Researcher: The target is an ATPase from Flexivirga: MTTTTPEVLRTVTVPLPVAEAFRVFTEQFDLIKPREHNLMRSPVARTVMEVRPGGRIFDEAENGEQCAWGEVLAVESPTLLRFAWLIGPDWRVQDRENASEVEVRFTSDGADATQVELRHFKLDRHGPGWESLPDSLGGANGWPLYLQRYADLVATSARG

The starting binder is: SREEEMRRELAEAAERFKRGEISAEELARAFLKILEDYGVKANSSTANAVIYTLARSDEELRENYEEIASYWFDLIEERYQ

Folding the sequences together gives this model.
Amino acid sequence: MTTTTPEVLRTVTVPLPVAEAFRVFTEQFDLIKPREHNLMRSPVARTVMEVRPGGRIFDEAENGEQCAWGEVLAVESPTLLRFAWLIGPDWRVQDRENASEVEVRFTSDGADATQVELRHFKLDRHGPGWESLPDSLGGANGWPLYLQRYADLVATSARG
Amino acid sequence: SREEEMRRELAEAAERFKRGEISAEELARAFLKILEDYGVKANSSTANAVIYTLARSDEELRENYEEIASYWFDLIEERYQ
């Protein structure tokens, strides 16, 4: 049996203890999400993650428009964040039953370092066209960009 | 490279807009056409990335961001529905 849905899996190690790595990722997600990744007709002013089960992940534009593109599914501080990803292959927000899932796992890599593993799965739930998503989300402008921005943010904060 | 050529064409279209030679609607059409000529099927995210990148160094584009994006989004819907 051969129909296995491709996933995106990306890992970064940051020089923070697990609790701090989790806190930075979740509480400063606004600085991690690239502003050019925008579904609204006005520039992104901020991105908000309501870090609790059922919380929204949404962008707010400079003109006040909002776009809720994610929903937090699980928060197991400081080791696990899981959220629904609502953006389909046509780059529009879909209904919740069409959502894929993103899981971010934080594992100690020594006293002062954390391995952060991001896994985006169930991409076929988005329906027709979903096959383009692994390459898009796994490519240089997708999750690798998010994780590089996260690592840069951590490096800047550590020097503080 | 093809990406460098595409970026130059996008920047050139933006310059024509800045000089008043084309409207915001004409700029949005040019952006869509340029991306298509280079094999890129624009979506709302792609469109925003293009406008955002150019607007970082261009106050006229920044001031007209919403108008350009709105025309481009409408064109995407019309072309790719």
């Amino acid at each position: 049996m051969t129909t296995t849905t491709p996933e995106v899996l990306r890992t970064v190690t940051v020089p923070l203890p697990v609790a701090e790595a989790f806190r930075v990722f979740t509480e400063q997600f606004d600085l991690i999400k690239p502003r050019e990744h925008n579904l609204m007709r006005s520039p992104v002013a901020r991105t908000v993650m309501e870090v609790r089960p059922g919380g929204r992940i949404f962008d707010e534009a400079e003109n006040g428009e909002q776009c809720a593109w994610g929903e937090v599914l699980a928060v197991e501080s400081p080791t696990l964040l899981r959220f629904a990803w609502l953006i389909g292959p046509d780059w529009r927000v879909q209904d919740r039953e069409n959502a894929s899932e993103v899981e971010v796992r934080f594992t100690s890599d020594g006293a002062d370092a954390t391995q952060v593993e991001l896994r985006h799965f169930k991409l076929d739930r988005h329906g027709p066209g979903w096959e383009s998503l692994p390459d898009s989300l796994g490519g240089a402008n997708g999750w690798p960009l998010y994780l590089q921005r996260y690592a840069d943010l951590v490096a800047t904060s550590a020097r503080g | 490279s093809r990406e460098e050529e595409m970026r130059r064409e996008l920047a050139e279209a933006a310059e024509r807009f800045k000089r008043g030679e084309i409207s915001a609607e004409e700029l949005a059409r040019a952006f869509l056409k340029i991306l298509e000529d280079y094999g890129v099927k624009a979506n709302s995210s792609t469109a925003n990335a293009v406008i955002y990148t150019l607007a970082r160094s261009d106050e006229e584009l920044r001031e007209n961001y919403e108008e350009i994006a709105s025309y481009w989004f409408d064109l995407i819907e019309e072309r790719y529905q």

Modeller: Every structure and binding effect here is computed, not measured.

Researcher: Tell me whether the binder swaps Y65I+E77K affect binding.

Modeller: They seem to: predicted binding weakens sharply. Binder Tyr65 rests against target Ser42 and Pro43, and binder Glu77 forms a salt bridge with target Arg92. The variant has no reliable pose. Losing the ring or reversing the charge could be responsible.

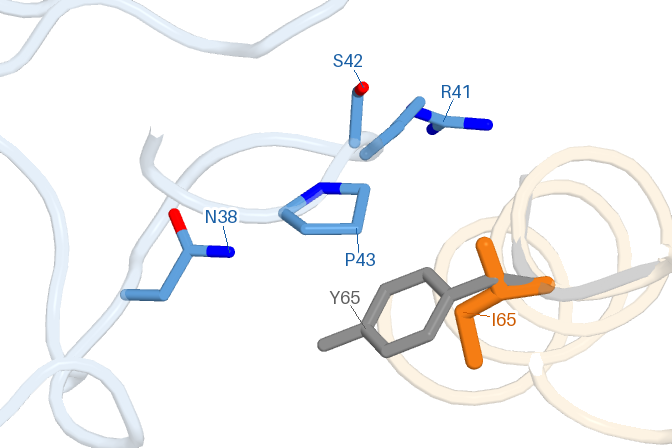
Y65I is overlaid on the earlier pose, old side chain gray and new orange, with target Ser42 and Pro43 in blue. Dashes in these pictures mark polar contacts in a single prediction; the description keeps to bonds found in a majority of the models.

Researcher: Is the binder worse after A49N+E66W?

Modeller: Yes, it is predicted to bind far worse. Binder Ala49 touches target Glu36, while binder Glu66 hydrogen-bonds to target Ser42. The variant cannot be placed confidently, so the cause is unclear.

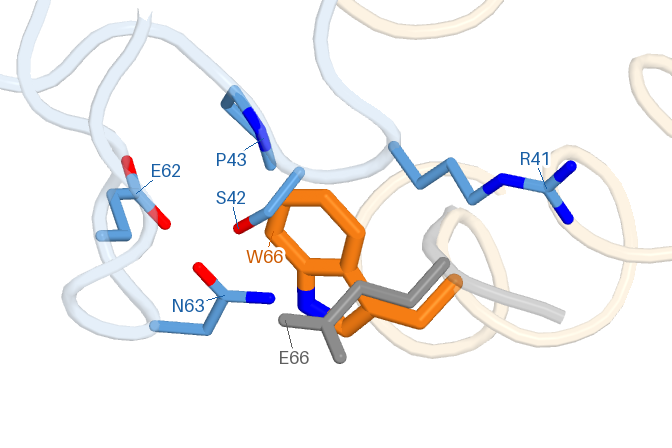
E66W is overlaid on the earlier pose near target Ser42 and Asn63.

Researcher: Does N43H+D74N gain or lose affinity?

Modeller: It loses much of its predicted affinity. Binder Asn43, in a loop, lies against target Trp91, and binder Asp74 pairs with target Arg41. No dependable pose emerges, though a neutral asparagine could not keep that salt bridge.

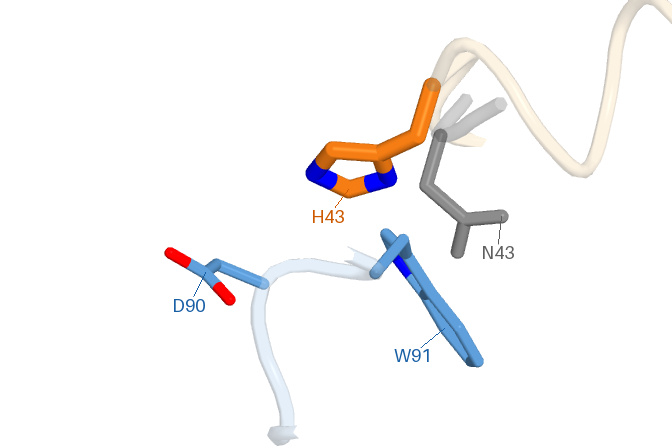
N43H is shown with target Asp90 and Trp91.

Researcher: Is R62L+E66A likely to make the binder stickier?

Modeller: No, it is predicted to be far less sticky. Leucine cannot reproduce binder Arg62's salt bridge to target Glu62, nor alanine binder Glu66's hydrogen bond to target Ser42. Where the new side chains sit is uncertain.

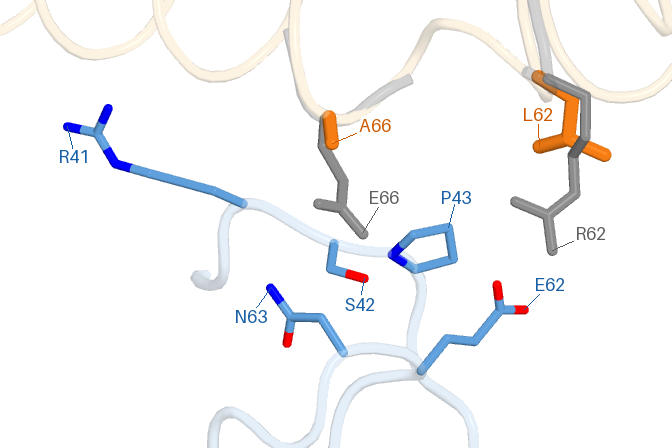
R62L+E66A is overlaid on the earlier pose near target Ser42, Pro43 and Glu62.

Researcher: Is S45V+A49V likely to reinforce the interaction?

Modeller: Yes, the modelled interaction is greatly reinforced, and this becomes the reference for later rounds. In binder helix 3, Val45 keeps serine's contact with target Trp91 and adds target His37, while binder Val49 meets target Glu36 as alanine did. Extra nonpolar surface probably improves the fit, but neither swap can be credited alone.

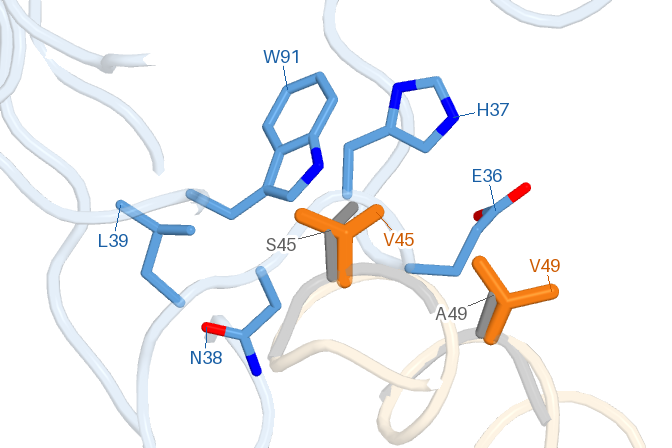
S45V+A49V is shown with target Glu36, His37 and Trp91.

Researcher: Tell me whether D74N+E77R affects binding.

Modeller: It seems to: predicted binding weakens greatly, with no trustworthy pose. The swaps remove the binder's acidic partners for target Arg41 and Arg92, and the new arginine may repel the latter.

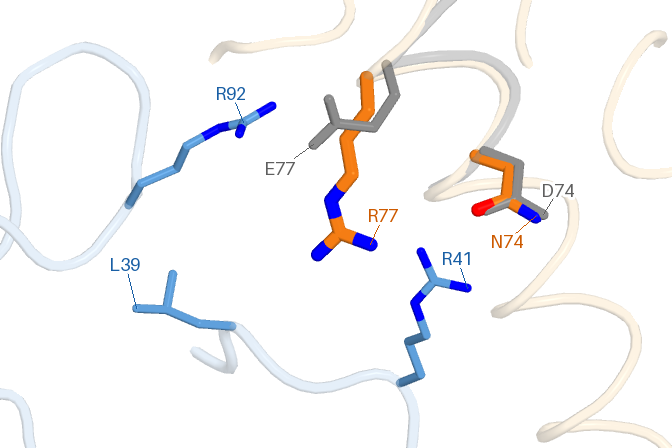
D74N+E77R is overlaid on the earlier pose near target Arg41 and Arg92.

Researcher: Is Y65L+F73L a worse binder than the reference?

Modeller: Yes, far worse in the predictions. In binder helix 4, Tyr65 covers target Pro43, and Phe73 spans target Leu39, Met40 and Arg41. The variant's placement is unresolved, but leucines may be poor substitutes for those broad, flat rings.

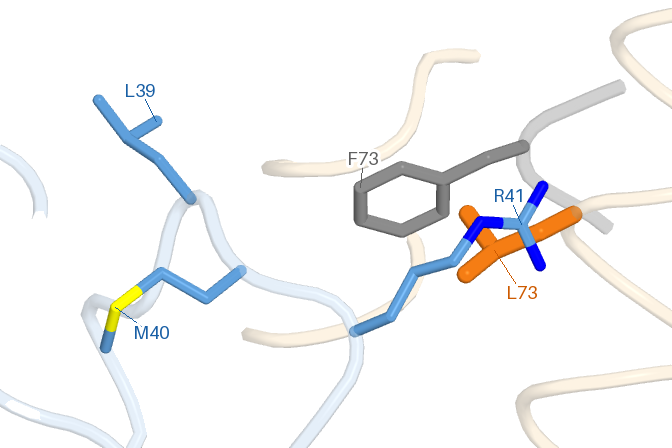
F73L is shown with target Leu39, Met40 and Arg41.

Researcher: Does Y65R+A69S gain or lose affinity?

Modeller: It loses heavily in computed affinity and has no convincing pose. Binder Tyr65 and Ala69 lie against target Pro43 and Arg41, respectively. More polar replacements may suit that packing poorly.

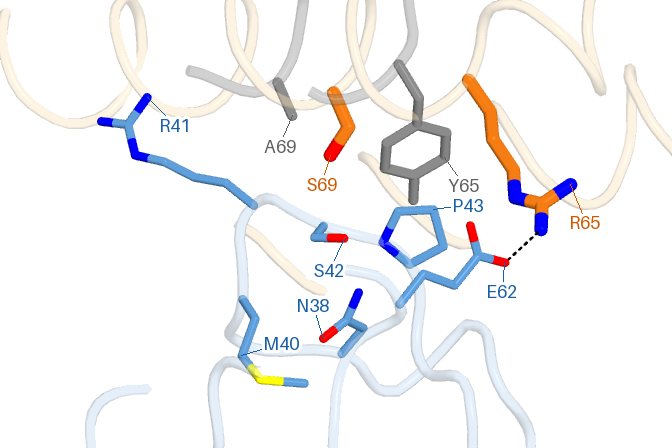
Y65R+A69S is shown with target Arg41, Ser42 and Pro43.

Researcher: Is I51L likely to make the binder stickier?

Modeller: Yes, it is predicted to be stickier, and Leu51 joins the reference. Neither side chain at this helix 3 position steadily touches the target. Elsewhere, binder Glu66 moves its hydrogen bond from target Ser42 to Asn63, and binder Arg62 loses its salt bridge. These contacts don't explain the gain.

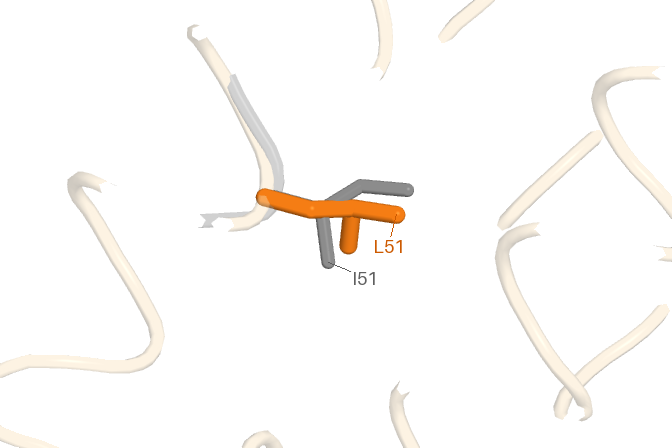
I51L is shown with no target residue close enough to draw.

Researcher: Is Y52W+E66A likely to reinforce the interaction?

Modeller: No, the modelled interaction is badly undermined. Binder Trp52 keeps tyrosine's contacts with target Arg35 and Glu36 and also reaches Pro43, while binder Arg62 regains its salt bridge. Binder Ala66, however, loses the hydrogen bond to target Asn63 and only grazes Arg41. That loss, or tryptophan's bulk, may outweigh the additions.

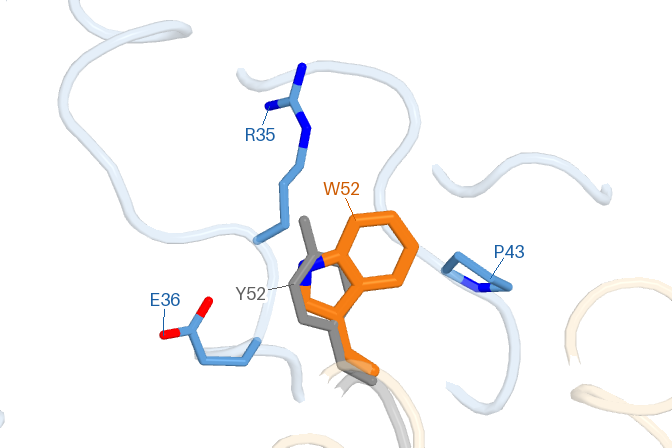
Y52W is shown with target Arg35, Glu36 and Pro43.

Researcher: Tell me whether A69G affects binding.

Modeller: It seems to: predicted binding weakens sharply. Binder Ala69 touches target Arg41, whereas glycine makes no lasting contact, although binder Glu66 and Ser70 gain hydrogen bonds. The missing methyl group probably costs packing, and glycine may also loosen the helix.

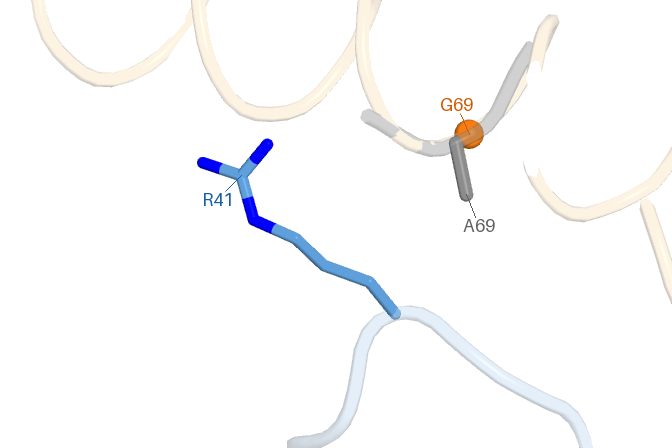
A69G is shown with target Arg41.

Researcher: Is the binder worse after F73Y+E77Y?

Modeller: Yes, it is expected to bind far worse. Binder Tyr73 keeps the ring's contacts and adds hydrogen bonds to the backbone of target Leu39 and Met40. Binder Tyr77 bonds to target Asp90's backbone and leans on Arg92, but the salt bridge is gone. The new bonds apparently fail to compensate.

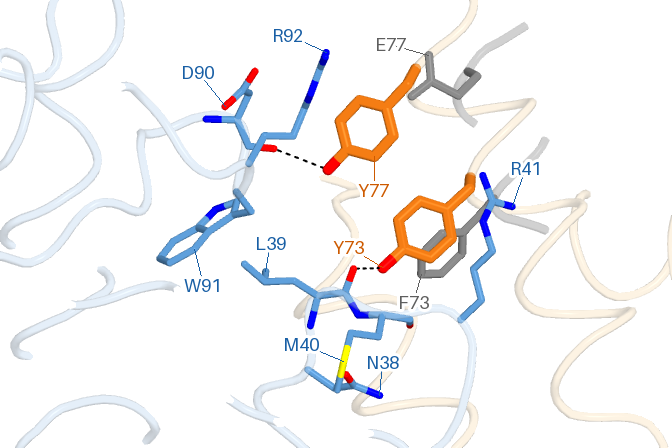
F73Y+E77Y is shown with target Leu39, Met40, Asp90 and Arg92.

Researcher: Does F73Y alone gain or lose affinity?

Modeller: It loses a great deal of predicted affinity, and the pose becomes uncertain. One added hydroxyl is enough, perhaps because it is costly to bury where binder Phe73 meets target Leu39, Met40 and Arg41.

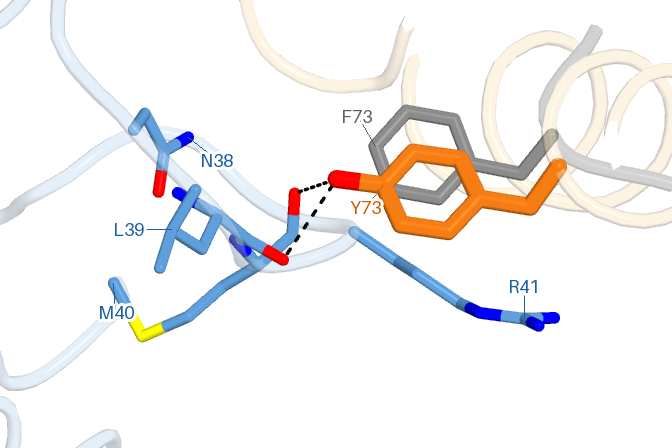
F73Y is shown with target Leu39, Met40 and Arg41.

Researcher: Is Y65S likely to make the binder stickier?

Modeller: No, it is predicted to be much less sticky. Binder Ser65 only brushes target Pro43, and binder Asn48 loses a hydrogen bond to target Asn38. Aromatic rings stack well on proline, which may be why every replacement of binder Tyr65 so far fares poorly.

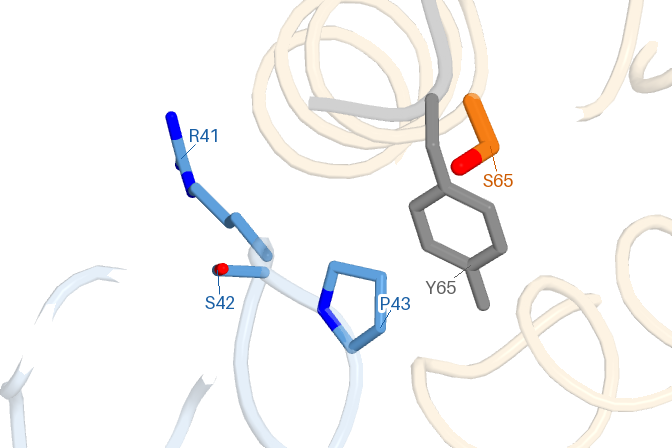
Y65S is shown with target Ser42 and Pro43.

Researcher: Is V49Y+A69L likely to reinforce the interaction?

Modeller: No, the computed interaction is strongly undermined. Binder Tyr49 still meets target Glu36, and binder Leu69 still meets target Arg41. The contacts offer no explanation, though either larger side chain might crowd the interface.

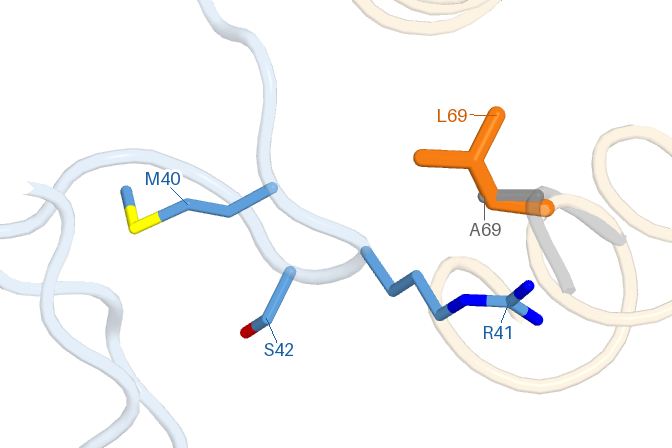
A69L is shown with target Met40, Arg41 and Ser42.

Researcher: Tell me whether V45R+F73W affects binding.

Modeller: It seems to: modelled binding weakens greatly. Binder Arg45 stays against target Trp91 and adds hydrogen bonds to target His37 and the Asn141 backbone. Binder Trp73 keeps phenylalanine's partners, but binder Asn48 loses a hydrogen bond to target Asn38. The added bulk may disturb the fit.

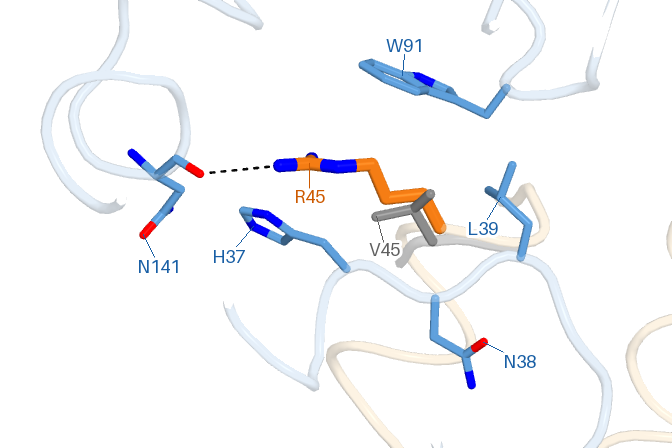
V45R is shown with target His37, Trp91 and Asn141.

Researcher: Is S44P+R62W a worse binder than the reference?

Modeller: No, it is predicted to bind better, and both swaps are kept. Binder Pro44 retains serine's contact with target Leu39 and adds Trp91, from the start of helix 3, where proline is often tolerated. Binder Trp62 lies against target Pro43 and Glu62, whereas the reference's arginine has no stable contact. Either swap could be helping through added packing.

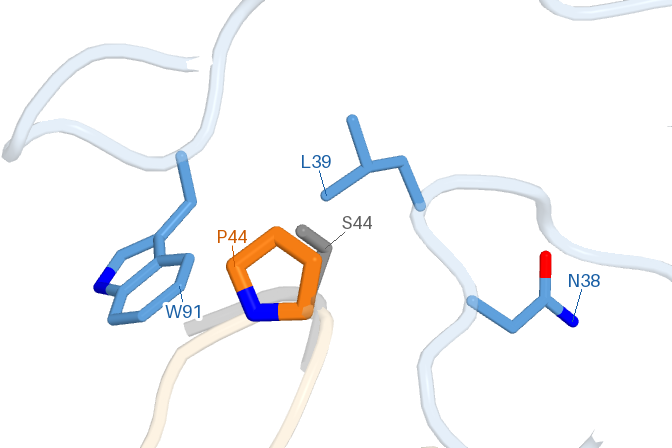
S44P is shown with target Leu39 and Trp91.

Researcher: Which design is best overall?

Modeller: The one carrying S44P+S45V+A49V+I51L+R62W, which has a confidently modelled interface and is predicted to bind far better than the start: SREEEMRRELAEAAERFKRGEISAEELARAFLKILEDYGVKANPVTANVVLYTLARSDEELWENYEEIASYWFDLIEERYQ

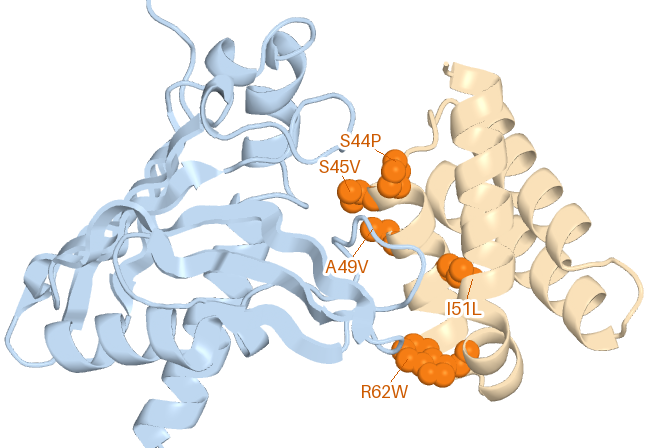
The final complex shows the target in pale blue, the binder in pale orange and the changed side chains as orange spheres.

Researcher: What does this target want from a binder?

Modeller: The predictions favor two helices fitted closely against the target's loops. On binder helix 3, that means compact nonpolar side chains: Pro44 and Val45 at target Trp91, and Val49 at target Glu36, with Leu51 helping without steady contact. Binder Asn48 hydrogen-bonds to target Asn38 and Met40, and binder Tyr52 covers target Arg35 and Glu36, though neither is varied alone.

On binder helix 4, they favor aromatic Trp62 and Tyr65 around target Pro43, small Ala69 against target Arg41, and Phe73 across target Leu39 to Arg41. They also favor keeping the binder's acids, Glu66, Asp74 and Glu77, facing target Asn63, Arg41 and Arg92 respectively, although that evidence comes from paired swaps.

In the binder, they argue against losing the ring at 65, placing glycine at 69 or adding a hydroxyl at 73. Less directly, they disfavor removing those acids or putting bulky residues at 45, 49 and 69. Extra hydrogen bonds alone are no promise of better predicted binding.